Engineer: The target is an ANTAR domain-containing protein from Nocardioides: MIGAGTAGEWIHFLDARDAVDAISELTRMVQRLDDASDEVTGVLYTLSGSPSCDVEEILRVARAATYEAIGLLSSVITRIRLDNPDAA

The starting nanobody, numbered sequentially along its chain, is: QVQLVETGGGLVQPGGSLKLSCAASGSISSMHDNGWYRQAPGKQRELVATMFRYGYINSEDSVKGRFTISRDNAKNTVYLQMNSLKPEDTAVYYCNAITLKGGFIEYWGQGTQVTVSS

Here is the predicted structure of the unmutated complex.
């Protein structure tokens, strides 16, 4: 459902069902990224017996980028919830 | 579950400073995100700053260089240091926390009023 108000207006571009679907998909994406970051941690652990400084550093940078992506996508979920208070 | 309580709001003159605190009833070290949002009368609630897991910070352009988010895990508290305050910073400030454990769970505080007025 899409509507607009007056005086301090809020414009909703998604109806409640579409907002629920978007939140669900974004949440699934966030969970997959979190799983991937855990897998990188597992690889770093495996390398502890024979570390390469370049490979370890690259993997830590890649994991940090994954954490940033998770945070940004989580912020999108928050925005959708704020704009669509009827969405679960 | 987790409860968030904001303190530190108040009335301040332009150019002044305030430090907001968000005390959590549960451990914030397990949260993926901790953040601050604000809402002025008649406007949408907007992101101010978030701290992602392991210390990465995302903040809105309008507050960069003036506002600093930080976290004290021992005190279970997230802070927002606000410097060089402007009348357009007048809003209710809400703290927010997100955990990925159990799916995706988002917590909000009740808010604290910040008023910047000459």
């Amino acid at each position: 459902m899409i509507g607009a108000g007056t005086a301090g207006e809020w414009i909703h571009f998604l109806d409640a069902r579409d907002a629920v679907d978007a939140i669900s998909e974004l949440t699934r994406m966030v969970q997959r990224l979190d799983d991937a970051s855990d897998e990188v941690t597992g690889v770093l652990y495996t390398l502890s017996g024979s570390p390469s400084c370049d490979v370890e550093e690259i993997l830590r940078v890649a994991r940090a980028a994954t954490y940033e992506a998770i945070g940004l996508l989580s912020s999108v979920i928050t925005r959708i919830r704020l704009d669509n208070p009827d969405a679960a | 579950q987790v409860q968030l309580v904001e303190t530190g709001g108040g009335l301040v003159q332009p150019g002044g400073s305030l430090k907001l605190s968000c005390a959590a009833s549960g451990s914030i070290s397990s949260m993926h995100d901790n953040g601050w949002y604000r809402q002025a009368p008649g406007k949408q609630r907007e992101l101010v700053a978030t701290m992602f897991r392991y210390g990465y910070i995302n903040s809105e352009d309008s507050v960069k260089g003036r506002f600093t988010i930080s976290r004290d895990n021992a005190k279970n508290t997230v802070y927002l240091q606000m410097n060089s305050l402007k009348p357009e910073d007048t809003a209710v400030y809400y703290c927010n926390a997100i955990t990925l454990k159990g799916g995706f769970i988002e917590y909000w505080g009740q808010g604290t009023q910040v008023t910047v007025s000459s």

How does it sit?

Analyst: Against a helical face. The binder's H32 in CDR1 and F52 and Y54 in CDR2 cover the target's Y67 to L72. CDR3 reaches from the target's T27 and D34 across to R81, while framework residues Y37, R45 and W108 rest on its L82. All structures and outcomes here are computed predictions, not measurements.

Engineer: The first design has L100P and E106Q in CDR3. L100 touches the target's V30 and D34; E106 hydrogen-bonds to its T78 and salt-bridges R81. The predicted consequence?

Analyst: Decline. No reliable binding arrangement emerges. Proline restricts the backbone and glutamine lacks the charge; either could be responsible.

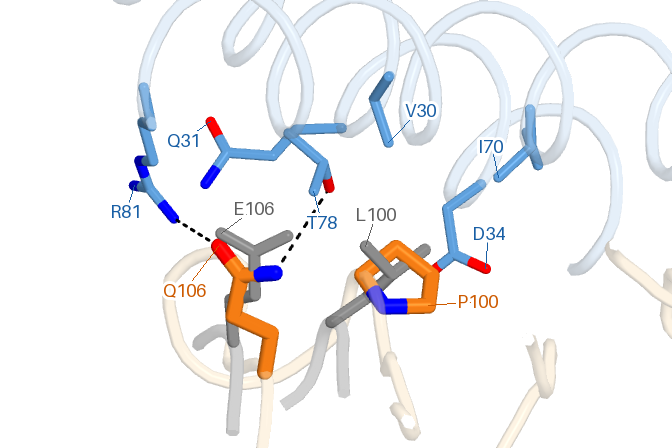
L100P and E106Q near target V30, D34, T78 and R81, with old side chains gray, new ones orange and target residues blue. Dashes in these pictures mark polar contacts in a single prediction; the text counts only contacts that most of the models share.

Engineer: Next, F52N and Y54D in CDR2. F52 lies against the target's E68, G71 and L72, and Y54 against its Y67. Tighter, looser or the same?

Analyst: Predicted tighter, so this becomes the parent sequence, the best so far. N52 only grazes that surface, while binder D54 and R53 meet target Y67. Smaller polar residues may fit better, though the mutations share the credit.

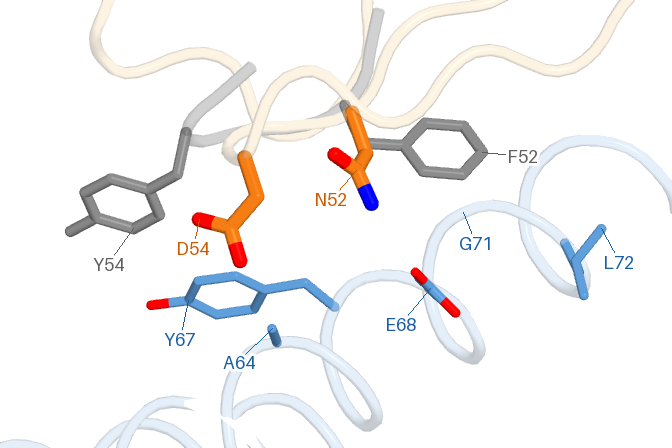
F52N and Y54D beside target Y67, E68, G71 and L72.

Engineer: Take D33T, D54L and E106D. CDR1's D33 brushes target G71, D54 contacts Y67, and E106 holds T78 and R81. Is the complex more or less stable?

Analyst: Much less stable in the prediction, with no dependable pose. Aspartate may be too short for R81, but the other mutations confound that reading.

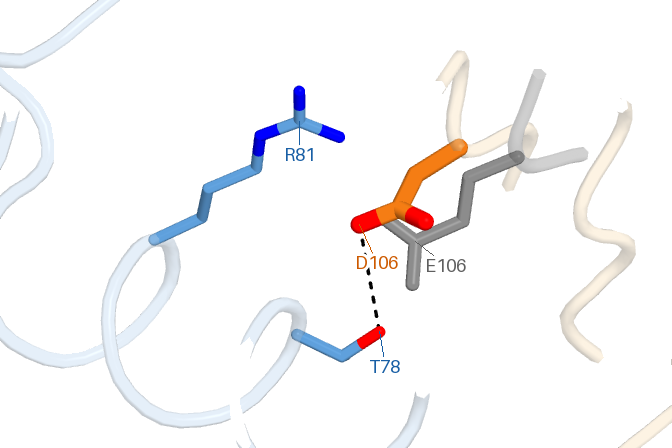
E106D beside target T78 and R81.

Engineer: How would you categorise H32S, D33W and D54E? H32 touches target Y67 and I70, D33 skims G71, and D54 meets Y67.

Analyst: Predicted affinity-neutral, so the parent sequence stays. The binder shifts, S32 disengages, and W33 takes over Y67 and I70, perhaps an even trade of rings. E54 still meets Y67.

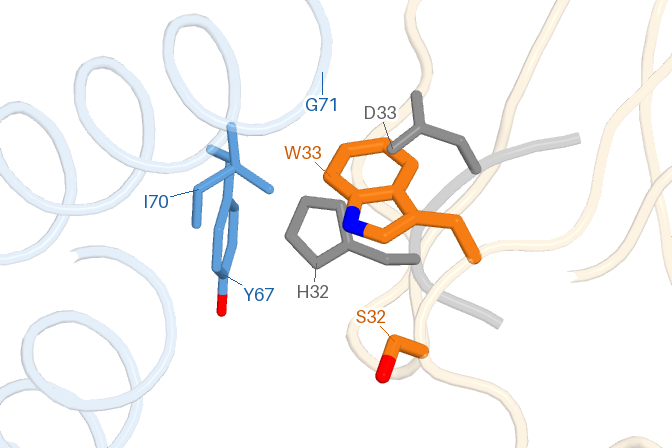
D33W and H32S near target Y67, I70 and G71.

Engineer: CDR2's N58 hardly reaches target L72. Does N58I weaken the binder?

Analyst: No, it is predicted stronger, and we keep it. I58 settles on target E68 and G71, and binder D54 gains a hydrogen bond to Y67. Glycine leaves the helix surface open, which plausibly suits a hydrophobic side chain.

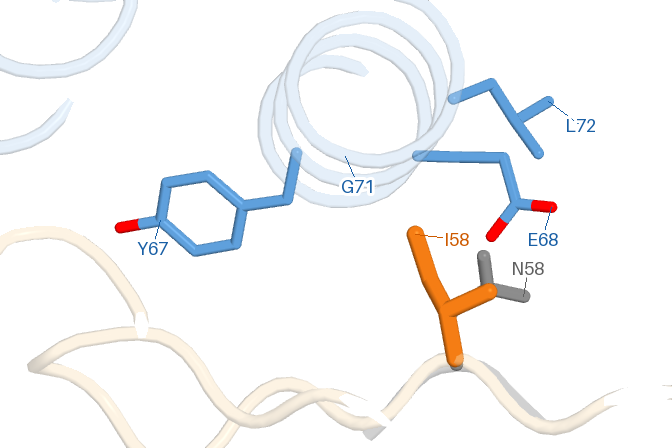
N58I near target E68, G71 and L72, with the old binder overlaid on the new pose.

Engineer: N52 grazes target Y67, D54 hydrogen-bonds to it, and CDR3's G103 backbone bonds to target Q31. Is binding better with N52Y, D54V and G103P?

Analyst: No, predicted worse. The pose moves and Y52 reaches target D34, Y67 and I70, but V54 disengages and P103 loses the backbone bond. Those losses may outweigh the gain.

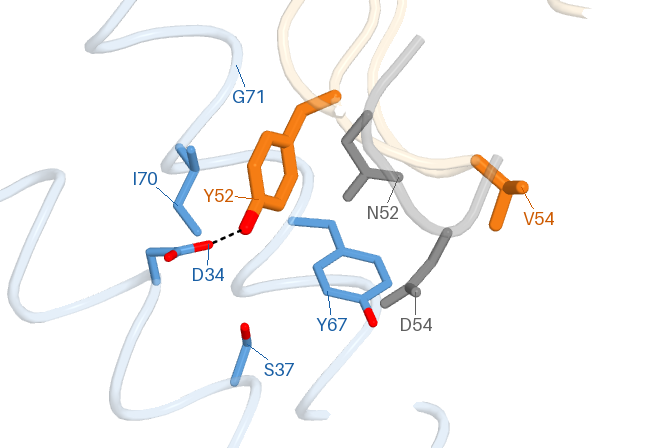
N52Y and D54V near target D34, Y67 and I70.

Engineer: L100 sits on target V30 and D34. A verdict on the expected effect of L100I?

Analyst: Decline. I100 adds target Q31, but the binder's H32 and D54 lose hydrogen bonds to the target. Branching nearer the backbone may nudge this parent sequence's loops.

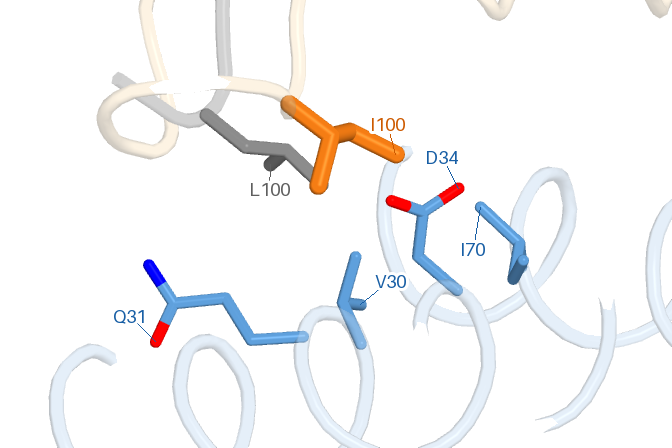
L100I beside target V30, Q31 and D34.

Engineer: CDR3's F104 rests on target T27, S74 and I77, its backbone bonded to R81. Your verdict on F104H?

Analyst: Predicted far looser. H104 adds hydrogen bonds to S74 and R81 but leaves T27, and binder H32 loses its bond to target D34. The contacts don't readily explain so large a drop.

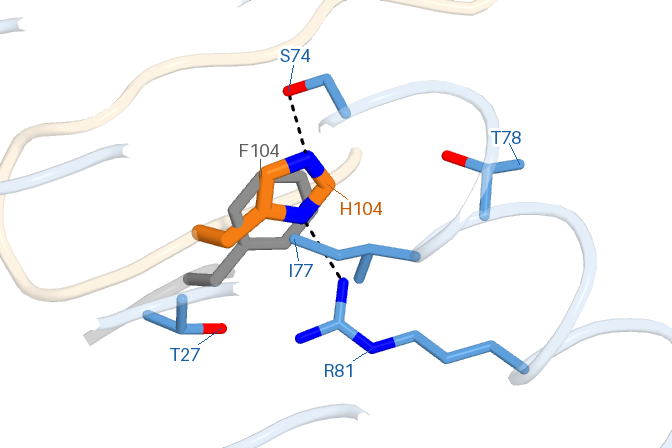
F104H among target T27, S74, I77 and R81.

Engineer: Now combine H32S, D33W and F104H. H32 bonds to target D34, D33 skims S74, and F104 sits as before. More or less stable?

Analyst: Modelled as more stable, and all three carry forward. S32 lets go, W33 covers target Y67, I70 and G71, and H104 bonds to S74 and R81 while retaining T27. Binder D54 gains a salt bridge to target R63. The CDR1 pair apparently lets histidine fit, so a mutation's value depends on its company.

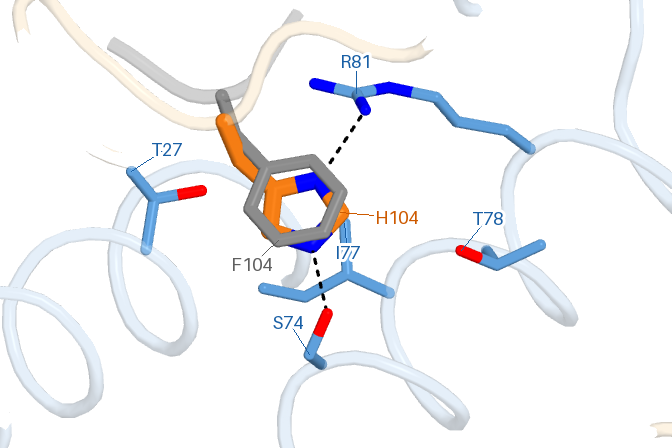
F104H with target T27, S74, I77 and R81.

Engineer: N52 now lies against target Y67. Which category is N52E?

Analyst: Strongly affinity-reducing, by prediction, with no trustworthy pose. A longer, negative side chain may be repelled by target E68 or binder D54.

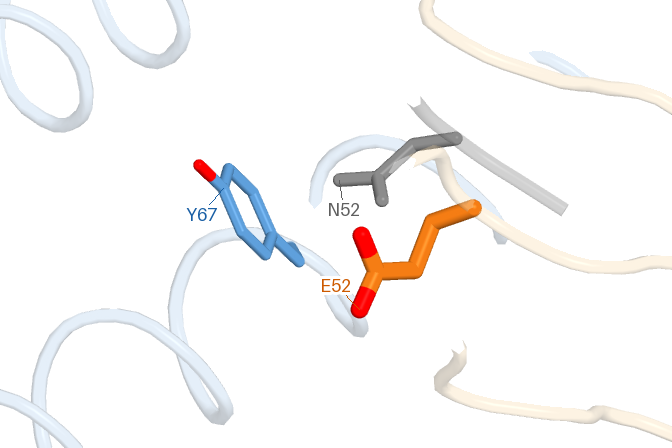
N52E beside target Y67.

Engineer: CDR1's I28 has no lasting target contact; L100 touches V30 and D34, its backbone bonded to Q31. Do I28V and L100I weaken binding?

Analyst: No, predicted binding is essentially unchanged, and neither is kept. V28 stays clear, I100 adds packing on Q31, and binder K101 salt-bridges target D34, D35 and D38. Such bridges may earn little if exposed to water.

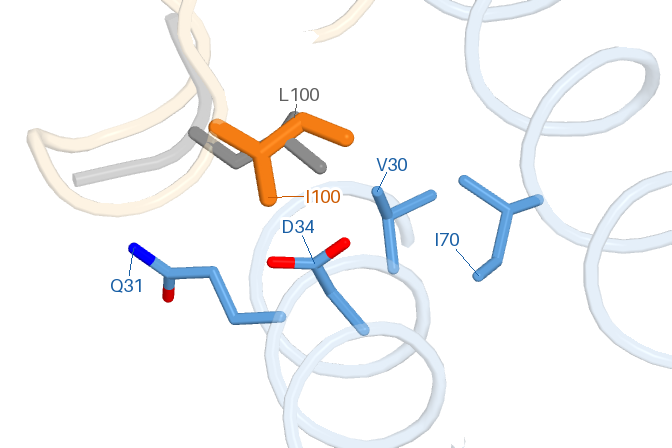
L100I near target V30, Q31 and D34.

Engineer: N52 meets target Y67; CDR2's Y56 covers A64, Y67 and E68, hydrogen-bonding to E68; G103 brushes T27 and Q31. Do N52F, Y56N and G103S improve binding?

Analyst: No, it is predicted far worse, without a credible pose. Losing Y56's broad ring is one possible cause, but nothing isolates it.

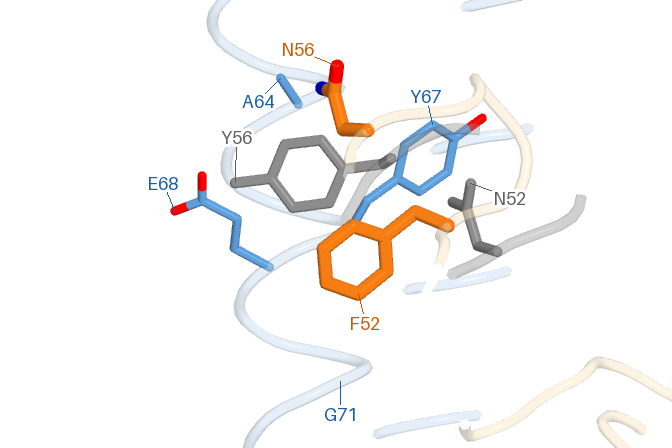
Y56N and N52F near target A64, Y67 and E68.

Engineer: Consider N52Y, L100P and G102I. N52 touches target Y67, L100 holds V30, Q31 and D34, and CDR3's G102 grazes Q31. The predicted consequence?

Analyst: A steep decline. Y52 bonds to target D34, but P100 disengages, I102 adds little, and binder W33 leaves Y67. Proline cannot donate a backbone hydrogen bond, which may contribute.

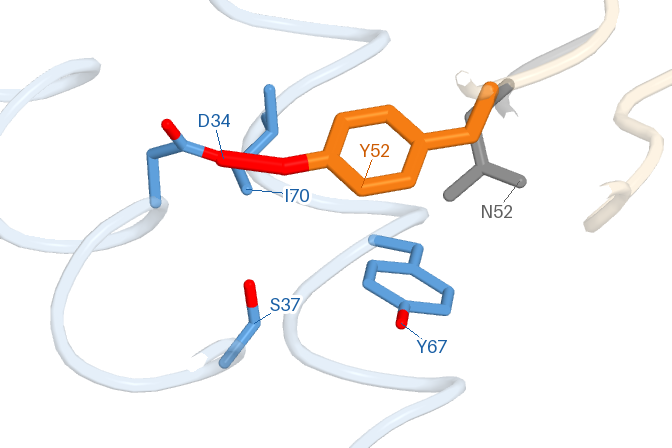
N52Y near target D34, Y67 and I70.

Engineer: What about D54W, I58Q and E106P? D54 engages target R63 and Y67, I58 covers E68 and G71, and E106 grips T78 and R81. Tighter or looser?

Analyst: Predicted much looser. Q58 hydrogen-bonds to E68, but W54 and P106 merely rest on Y67 and R81. Removing both acids, and their salt bridges, is a likely cost.

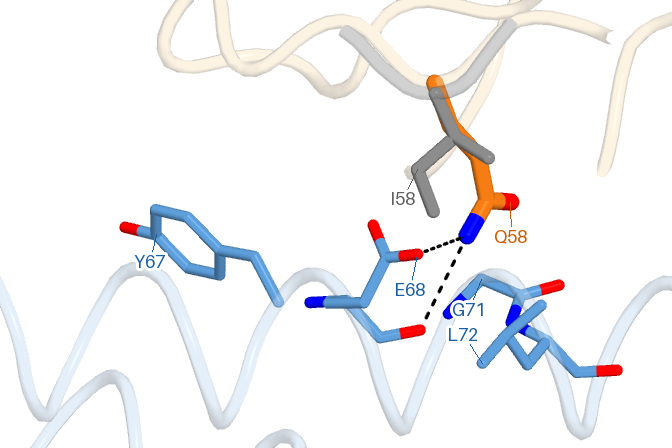
I58Q beside target E68 and G71.

Engineer: Suppose L100I goes alone into this parent sequence, where leucine holds target V30, Q31 and D34. More or less stable?

Analyst: About equally stable in the model, so it isn't adopted. I100 keeps those partners, and binder K101 pairs with target D34 and D35. Either hydrophobic shape seems acceptable in this background.

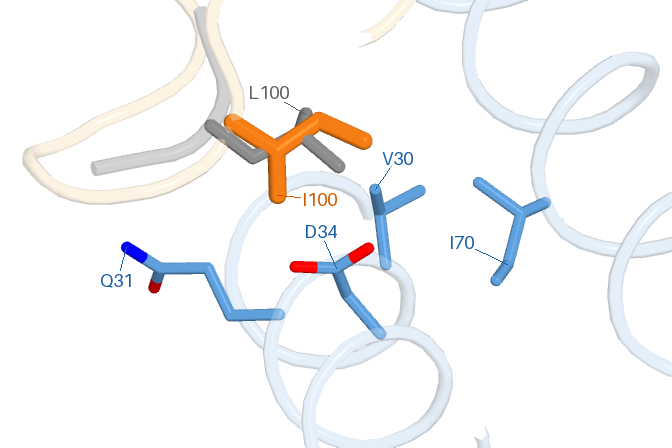
L100I against target V30, Q31 and D34.

Engineer: D54 salt-bridges target R63 and hydrogen-bonds to Y67. Categorise D54L.

Analyst: Predicted affinity-reducing. L54 still touches Y67 but makes neither bond, and binder N52 leaves Y67. Since leucine is similar in size, polarity probably matters here.

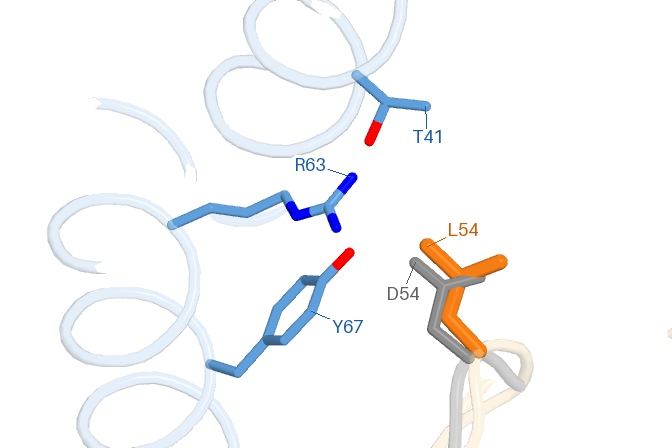
D54L near target R63 and Y67.

Engineer: Take I28V, N34M and L100I. The binder's I28 and N34, both in CDR1, have no steady target contact; L100 holds target V30, Q31 and D34. Is this a weaker binder?

Analyst: No, a stronger one in the prediction, and all three stay. I100 keeps those partners, V28 and M34 remain off the interface, and binder D54 loses its bridge to R63. Since I28V with L100I was neutral, N34M makes the difference. The contacts don't explain why; methionine may support the loops from within.

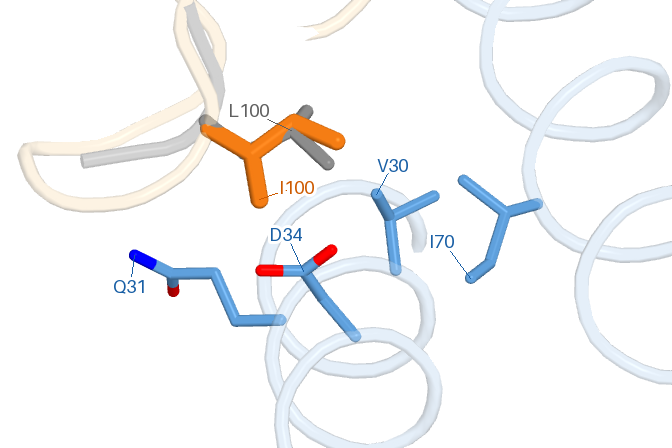
L100I alongside target V30, Q31 and D34.

Engineer: Which design is best overall?

Analyst: That last one, predicted to bind far better than the start, with a confidently modelled interface: QVQLVETGGGLVQPGGSLKLSCAASGSVSSMSWMGWYRQAPGKQRELVATMNRDGYIISEDSVKGRFTISRDNAKNTVYLQMNSLKPEDTAVYYCNAITIKGGHIEYWGQGTQVTVSS

It carries I28V, H32S, D33W, N34M, F52N, Y54D, N58I, L100I and F104H.

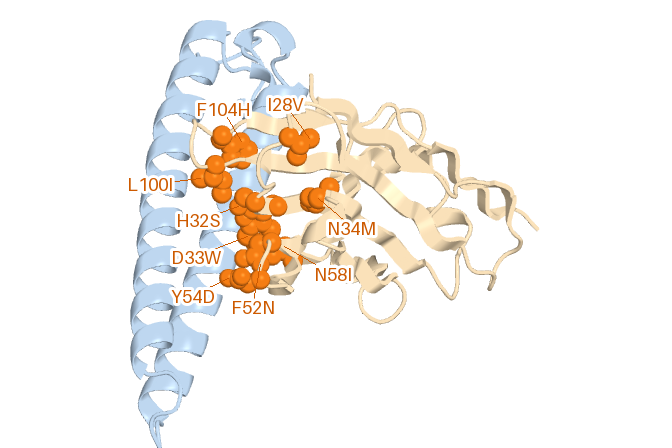
The whole final complex, target pale blue and binder pale orange, with side chains that differ from the start as orange spheres.

Engineer: What does this target want from a binder?

Analyst: The predictions favor covering the target's A64 to G71 with aromatic W33 and Y56 and hydrophobic I58. Beside its Y67, they favor small polar side chains: neutral N52 and acidic D54.

In CDR3, they favor leucine or isoleucine at 100 for target V30 and D34, with the backbone free to bond to Q31, and glutamate at 106 for T78 and R81. Histidine at 104 suits target S74 and R81, but succeeds only alongside S32 and W33. Framework Y37, Q44, R45 and W108 cover the target's T78 to L82, and M34 appears to help indirectly.

They disfavor glutamate at 52 and leucine at 54. Designs with CDR3 prolines, aromatics reintroduced at 52 or E106 replaced also fare poorly, though always with other mutations present. Extra hydrogen bonds or salt bridges alone do not ensure better predicted binding.